Scientist: The target is a TF-B3 domain-containing protein from Euphorbiaceae, with this sequence: MATAEPNKTPQLNQISNFPIDGEVKYLFTKSLSNGDMVGGLTLIGESHNFFRRGIPNSLSNEIGGIGLDVEIFTPNGKIWNKLRYDHANKIFKLDGIEWDDVVTKNQLKVGDEIDCFSLYHAEVGPQGILSLLVQKAAKEDSDSELMHAAGEK

The starting design is a 65-residue minibinder: MTTLEQVIETINKHPNRFKGYDLRDVEVLFRRSVNFYYSEGEITEEEVEEDYKEFEEYKKKFLAQ

Folding the sequences together gives this model.
Amino acid sequence: MATAEPNKTPQLNQISNFPIDGEVKYLFTKSLSNGDMVGGLTLIGESHNFFRRGIPNSLSNEIGGIGLDVEIFTPNGKIWNKLRYDHANKIFKLDGIEWDDVVTKNQLKVGDEIDCFSLYHAEVGPQGILSLLVQKAAKEDSDSELMHAAGEK
Amino acid sequence: MTTLEQVIETINKHPNRFKGYDLRDVEVLFRRSVNFYYSEGEITEEEVEEDYKEFEEYKKKFLAQ
């Protein structure tokens, strides 16, 4: 089995209003598609990873039903979207027109890699608040470093 | 304490967490709470209507500022 980096750490200094009271959990990295530029963000479609990595199981009924309102923090804006499981396509989605503003303000483009993290404040309100952090992924130069060493000068 | 009063109290108890919250943010928290209480059988449809009437009055006061 090939191994990938098991965890990533967010760049919290770039997001001034992100609440830091709790454990931030890495969910996934993806390259943005054409569909991700308008109306919301399609998440990684492997549902077992979704709940295993950091979304509380207690929220699954709402996510599988009418959708769960979640905060989405980015370096240049905070919005609300519905986190929803699309039963027909067996994939999780963030639905909402406010995502378009995030795309513009953060200059997101097709092919950009983004990291997504979660944070859950269970003690706020009757269900808690699930927050997501979305930011451009940092570049890793492992392959570049190897090629550089091989080419040596 | 009404649903809306609980939401406002929560926001006021944690001012740094909810810094910058506006009417839209309050509305989201309010709708989530009403929906949850209704789905759990803790309030009736009539109480949902009363909650929303209270929220509309809150919106009027907020916008009059």
């Amino acid at each position: 089995m090939a191994t990938a980096e098991p965890n990533k750490t967010p760049q919290l200094n770039q997001i001034s209003n992100f609440p830091i009271d709790g454990e931030v959990k890495y969910l996934f990295t993806k390259s943005l598609s054409n569909g991700d530029m308008v109306g919301g963000l399609t998440l990684i479609g492997e549902s077992h990873n979704f709940f295993r990595r950091g979304i509380p199981n207690s929220l699954s009924n709402e996510i599988g039903g009418i959708g769960l309102d979640v905060e989405i923090f980015t370096p240049n804006g905070k919005i609300w979207n519905k986190l929803r499981y699309d039963h027909a396509n067996k994939i999780f989605k963030l639905d909402g027109i406010e995502w378009d503003d995030v795309v513009t303000k953060n200059q997101l483009k097709v092919g950009d890699e983004i990291d997504c993290f979660s944070l859950y404040h269970a003690e706020v309100g009757p269900q808690g608040i699930l927050s997501l952090l979305v930011q451009k992924a940092a570049k890793e130069d492992s392959d570049s470093e190897l090629m550089h060493a091989a080419g040596e000068k | 304490m009404t649903t809306l009063e609980q939401v406002i109290e929560t926001i006021n108890k944690h001012p740094n967490r909810f810094k910058g919250y506006d009417l839209r943010d309050v509305e989201v928290l309010f709708r989530r709470s009403v929906n949850f209480y209704y789905s759990e059988g803790e309030i009736t449809e009539e109480e949902v209507e009363e909650d929303y009437k209270e929220f509309e009055e809150y919106k009027k006061k907020f916008l009059a500022q």

Where do they meet?

Colleague: The structures and effects on binding are all computed guesses, presumably reasonable ones, and none is measured. The site combines strand residues of the target, including Asp69, Glu71, Lys78, Trp80, His121 and Ile129, with loops carrying Pro19 and Val124 through Gln127. The binder covers it mainly with its second helix and the preceding loop. The starting design is our template, and any variant predicted to bind better takes its place.

Scientist: Does Y37I reduce binding to the target?

Colleague: No, binding is predicted to hold. Tyr37, in the binder's second helix, rests on the target's Pro126, while isoleucine finds no lasting partner. That ring contact seems dispensable, and the template stays unchanged.

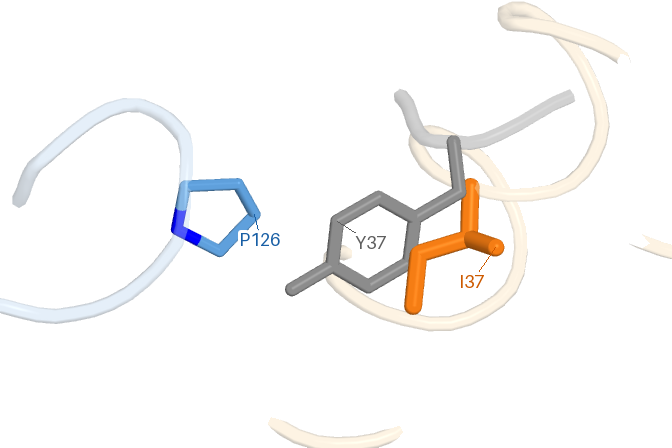
Y37I beside the target's Pro126, with the old side chain in gray, the new one in orange and target residues in blue. Throughout, dashed lines are the polar contacts of just the one model drawn; a bond that most other predictions lack is treated as absent in the text.

Scientist: If we make R17Y, do we lose affinity?

Colleague: Yes, predicted affinity falls. The binder's loop residue Arg17 lies against the target's Pro19 and His121 and forms a salt bridge with Glu71. Tyrosine keeps the packing, adds Ile129 and hydrogen-bonds to Ser131, but has no charge to offer Glu71. The binder's Asp25 also loses its salt bridge to the target's Lys78 and sits near the like-charged Glu71. Extra packing apparently cannot repay the lost charge pairing.

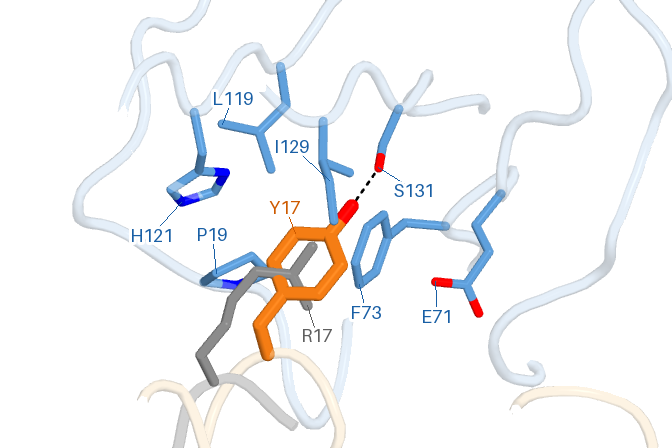
R17Y among the target's Pro19, Glu71, His121, Ile129 and Ser131.

Scientist: Does the F18W variant lose or gain affinity relative to the template?

Colleague: Neither, in the prediction. The binder's loop residue Phe18 touches the target's Val124 and Ile129; tryptophan keeps Val124 and trades Ile129 for Trp80. The binder's Tyr21 loses its hydrogen bond to the target's Glu71, and the Asp25 bridge goes again, but the binder's His14 and Arg24 gain packing. These shifts may cancel. We keep phenylalanine.

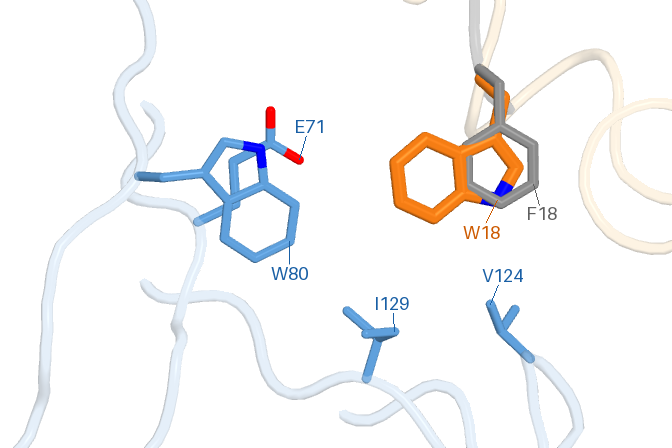
F18W with the target's Glu71, Trp80, Val124 and Ile129.

Scientist: Can you tell me whether R17H with R24N improves or worsens binding?

Colleague: The pair worsens predicted binding. The binder's His17 packs against the target's Pro19, His121 and Ile129 without bridging to Glu71. In the binder's second helix, Arg24 pairs with the target's Glu98, whereas asparagine only grazes Trp80. Both replacements remove charge pairing, so this variant alone cannot apportion the blame.

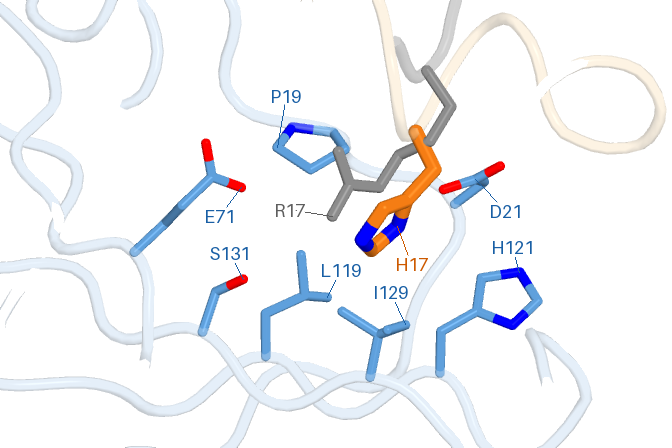
R17H, from the R17H and R24N variant, near the target's Pro19, Glu71, His121 and Ile129.

Scientist: Would R17H alone hurt the binder's grip?

Colleague: Yes, it is expected to weaken binding, even with Arg24 present. Histidine still meets the target's Pro19 and His121, but it is shorter than arginine and mostly uncharged, which probably explains the missing Glu71 bridge. The binder's Leu29 and Ser33 lose their packing too.

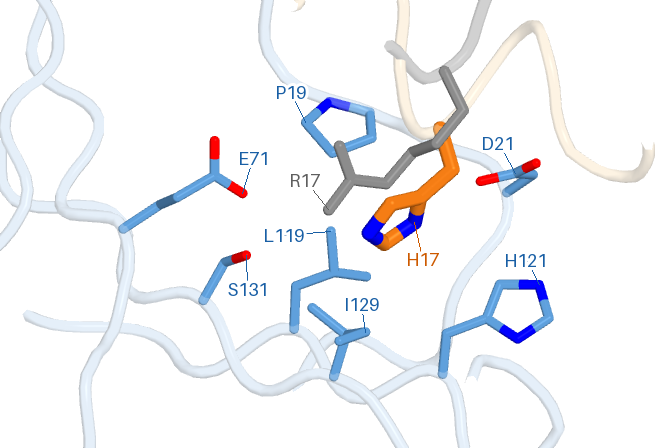
R17H alone, with the target's Pro19, Glu71 and His121.

Scientist: Does I11A with R17Y reduce binding?

Colleague: Yes, the prediction is weaker binding. Position 11, in the binder's first helix, has no stable target contact as either isoleucine or alanine. Tyr17 sits much as before, now also touching the target's Phe73, and again lacks the Glu71 bridge. Since R17Y loses ground by itself, it could account for this result.

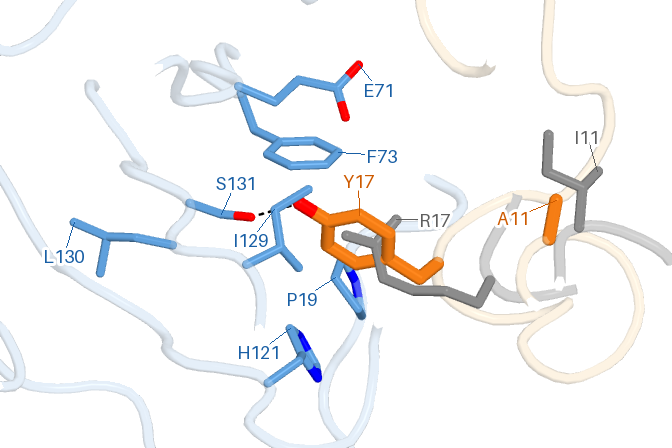
R17Y, from the I11A and R17Y variant, among the target's Pro19, Glu71, Phe73, His121 and Ser131.

Scientist: If we make F36L, do we lose affinity?

Colleague: No, predicted affinity is kept. Phe36, in the binder's second helix, lies against the target's Pro126 and Gln127, and leucine reaches both. A compact hydrophobic side chain seems sufficient on this template, though without a gain we retain phenylalanine.

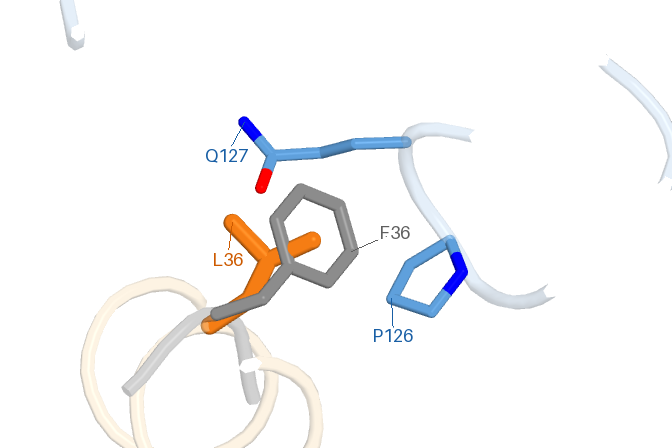
F36L against the target's Pro126 and Gln127.

Scientist: Does the R24P variant lose or gain affinity?

Colleague: Neither; the computed result is about level, so the template stands. The binder's Arg24 gives up its salt bridge to the target's Glu98, and proline makes no lasting contact. That bridge evidently contributes little. Proline often disrupts helices, but may fit here because it falls near the start of one.

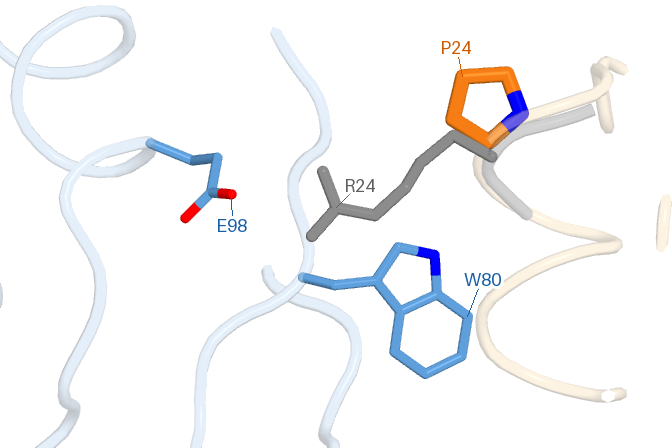
R24P with the target's Trp80 and Glu98.

Scientist: Does L29V improve or worsen binding?

Colleague: Neither; it looks neutral in the prediction. Leu29, in the binder's second helix, touches the target's Trp80 and Ile129, and the shorter valine keeps only Ile129. Meanwhile the binder's Arg32 gains a salt bridge to the target's Glu62. Either that compensates or the Trp80 contact matters little. Leucine stays.

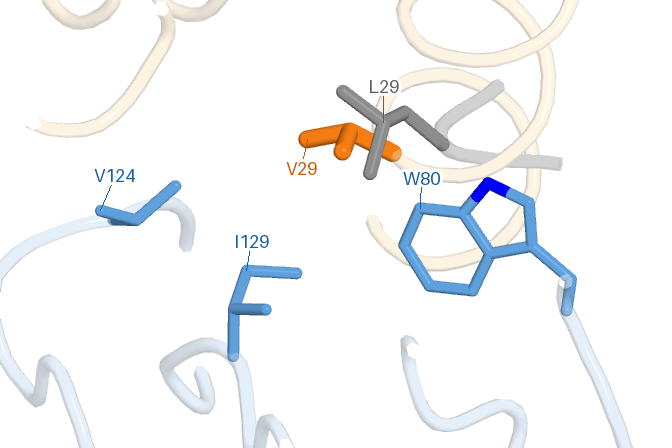
L29V near the target's Trp80, Val124 and Ile129.

Scientist: Would R17Q with R32K hurt the grip?

Colleague: Yes, modelled binding weakens. The binder's Gln17 keeps its packing and hydrogen-bonds to the target's His121, but cannot form the Glu71 salt bridge. In the binder's second helix, Arg32 hydrogen-bonds to the backbone of the target's Gly128; lysine instead packs against Asp69 and bonds to its backbone. I suspect position 17, given the earlier variants, but neither replacement is isolated.

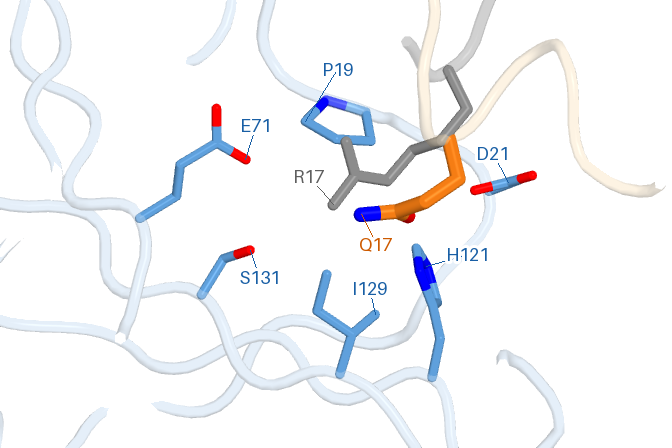
R17Q, from the R17Q and R32K variant, with the target's Pro19, Glu71, His121 and Ile129.

Scientist: Does R32Q reduce binding?

Colleague: No, it increases predicted binding, and this variant becomes the template. The binder's Gln32 hydrogen-bonds to the backbone of the target's Asp69 instead of Gly128. The binder's Phe36 now reaches the target's Ser58, and its His14 meets Val124, while Leu29 and Ser33 lose packing. A shorter, neutral hydrogen-bond donor may let the helix settle more favorably.

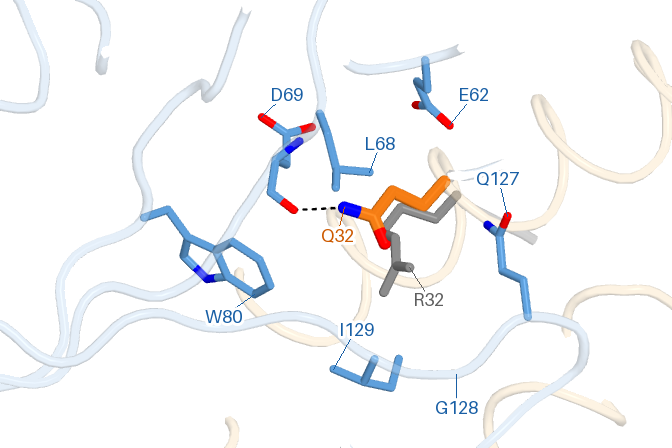
R32Q with the target's Glu62, Leu68, Asp69 and Gly128.

Scientist: If we make R17N and F18R, do we lose affinity?

Colleague: Yes, predicted affinity falls sharply, and the variant has no reliable bound position from which to read contacts. In this template, the binder's Arg17 bridges to the target's Glu71 and hydrogen-bonds to His121 and Ser131, while Phe18 covers Val124. Shortening the former and putting a charge on the latter plausibly unseats the loop, though I cannot separate their effects.

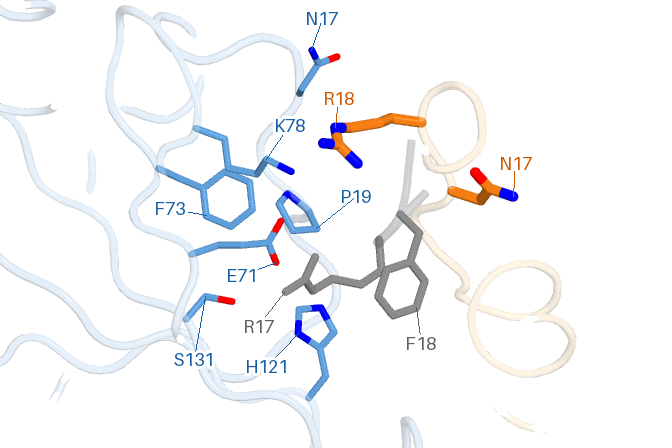
R17N and F18R, laid onto the template's pose, near the target's Pro19, Glu71, Phe73 and His121.

Scientist: Does the variant with R17F and Q32V lose or gain affinity?

Colleague: It is predicted to lose affinity. The binder's Phe17 packs against the target's His121 and Ile129, but has none of arginine's polar contacts. Its Val32 touches the target's Asp69 without the backbone hydrogen bond, and its Tyr21 leaves Glu71. Both replacements exchange polar bonding for nonpolar contact, and either could be costly.

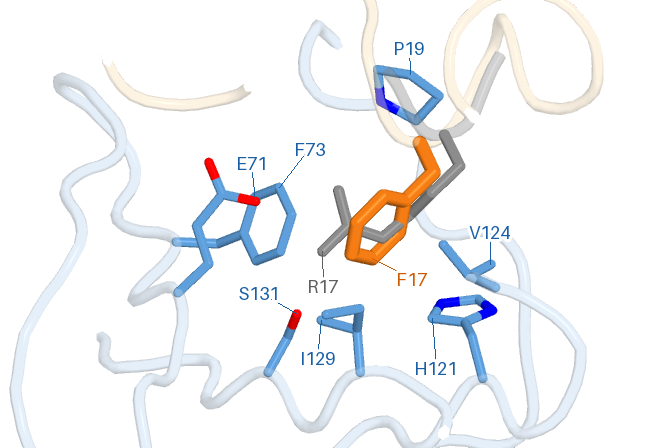
R17F, from the R17F and Q32V variant, among the target's Pro19, Glu71, His121 and Ile129.

Scientist: Does N16D improve or worsen binding?

Colleague: It worsens it, according to the prediction. The binder's loop residue Asn16 only brushes the target's Pro19, and aspartate has no persistent contact. So small a change in contacts does not explain the loss. The added negative charge might be unwelcome near the target's Glu71, but that is conjecture.

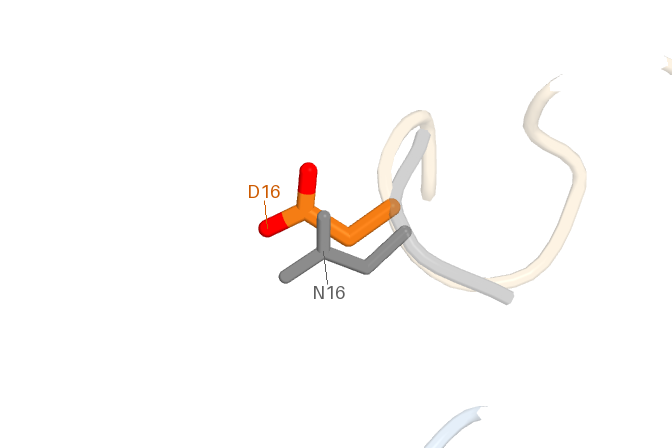
N16D, with no target residue close enough to be drawn.

Scientist: Would F36W hurt the grip?

Colleague: Yes, the expected grip is weaker. Tryptophan at binder position 36 touches the target's Ser58, Pro126 and Gln127, just as phenylalanine does, so the contacts give no clear reason. The larger ring may simply fit less comfortably.

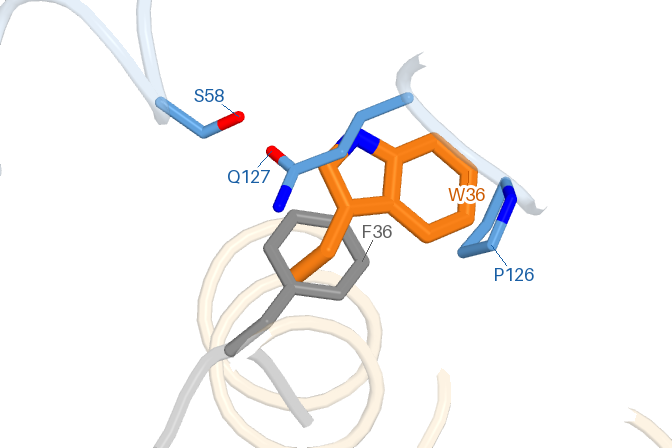
F36W against the target's Ser58, Pro126 and Gln127.

Scientist: Does L29I reduce binding?

Colleague: No, predicted binding holds, and we keep leucine. In this template, the binder's Leu29 only skims the target's Trp80 and Ile129, and isoleucine does the same. Together with the valine result, this suggests that the exact shape of the aliphatic side chain matters little.

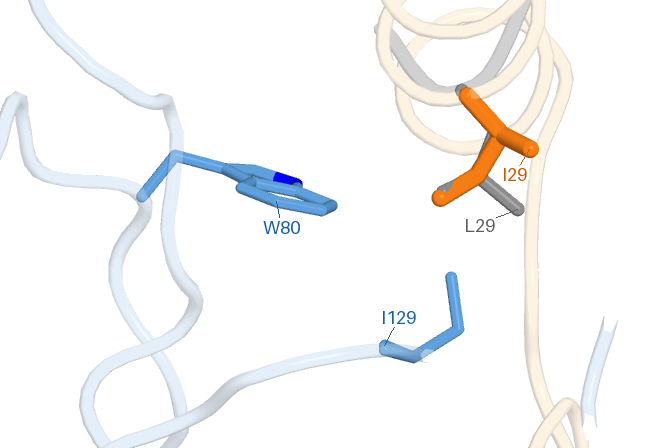
L29I near the target's Trp80 and Ile129.

Scientist: If we make F36M, do we lose affinity?

Colleague: Yes, computed affinity drops. The binder's Phe36 packs against the target's Ser58, Pro126 and Gln127, whereas methionine merely grazes Glu62, Leu68 and Gln127. The binder's Glu40 gains a hydrogen bond to the target's Gln127, but its Thr10 leaves Val124. A flexible chain probably seats less firmly here than phenylalanine or the branched leucine.

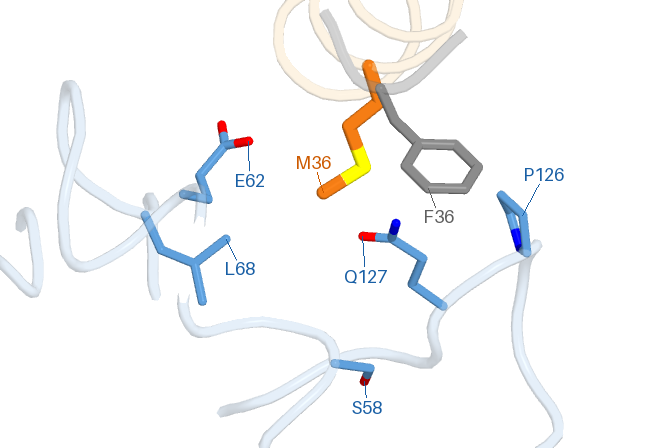
F36M with the target's Ser58, Glu62, Leu68, Pro126 and Gln127.

Scientist: Does the R31K variant lose or gain affinity?

Colleague: It loses predicted affinity. Neither arginine nor lysine at this position in the binder's second helix holds a contact with the target, and the charge is unchanged. The binder's Phe36 does slip off the target's Ser58, which hints at an indirect effect, but the cause is unclear.

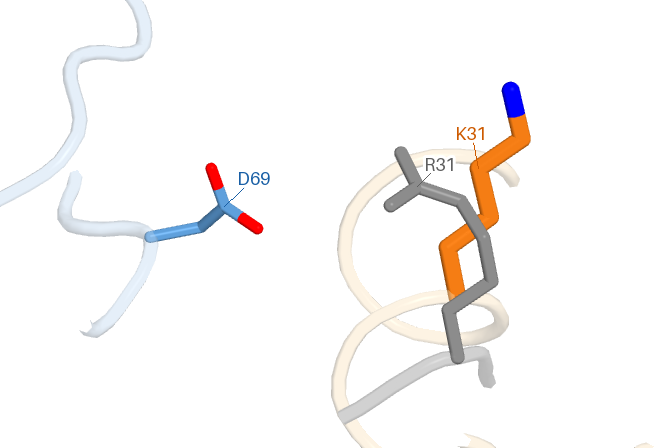
R31K near the target's Asp69.

Scientist: Does S33W with S39N improve or worsen binding?

Colleague: The pair improves predicted binding and gives us a new template. Both positions lie in the binder's second helix, where neither serine has a lasting target contact. Trp33 reaches the target's Gly125 and Pro126, while Asn39 stays unengaged. The binder's Lys19 also gains a hydrogen bond to the target's Asn17, and its Thr10 leaves Val124. Glycine's exposed backbone and proline's ring suit a broad aromatic face, so tryptophan is the likelier contributor, although no variant separates the replacements.

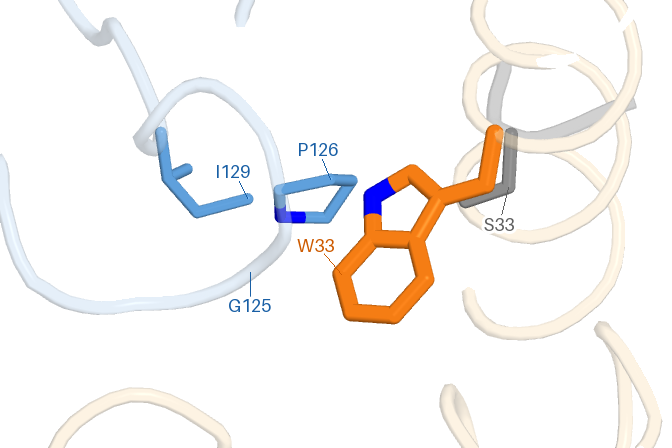
S33W, from the S33W and S39N variant, with the target's Gly125, Pro126 and Ile129.

Scientist: Which design is best overall?

Colleague: The one carrying R32Q, S33W and S39N. It is predicted to bind far better than the starting design, with a confidently modelled interface. Its sequence is: MTTLEQVIETINKHPNRFKGYDLRDVEVLFRQWVNFYYNEGEITEEEVEEDYKEFEEYKKKFLAQ

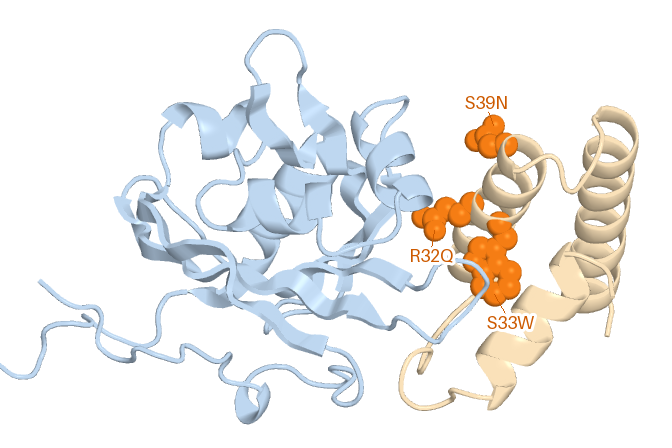
The whole final complex, with the target in pale blue, the binder in pale orange and the side chains that differ from the start as orange spheres.

Scientist: What does this target want from a binder?

Colleague: The predictions most consistently favor arginine at binder position 17, pairing with the target's Glu71, hydrogen-bonding to Ser131 and packing against Pro19, Phe73 and His121. Every variant that replaces it fares worse. Beside it, they favor an aromatic residue at 18 over the target's Val124. The binder's Tyr21, Asp25 and Val28 complete the patch at the target's Glu71, Lys78, Trp80 and Asp69, though no variant tests them directly.

Further along the binder's second helix, the predictions favor glutamine at 32 for the backbone of the target's Asp69, probably tryptophan at 33 over Gly125 and Pro126, and phenylalanine at 36 against Ser58, Pro126 and Gln127. Leucine also serves at 36, at least on the starting template. Binder positions 24, 29 and 37 look more forgiving.

They argue against an uncharged residue at binder position 17, especially asparagine combined with arginine at 18, and against tryptophan or methionine at 36. They also disfavor aspartate at 16 and lysine at 31, so even positions with little target contact deserve care.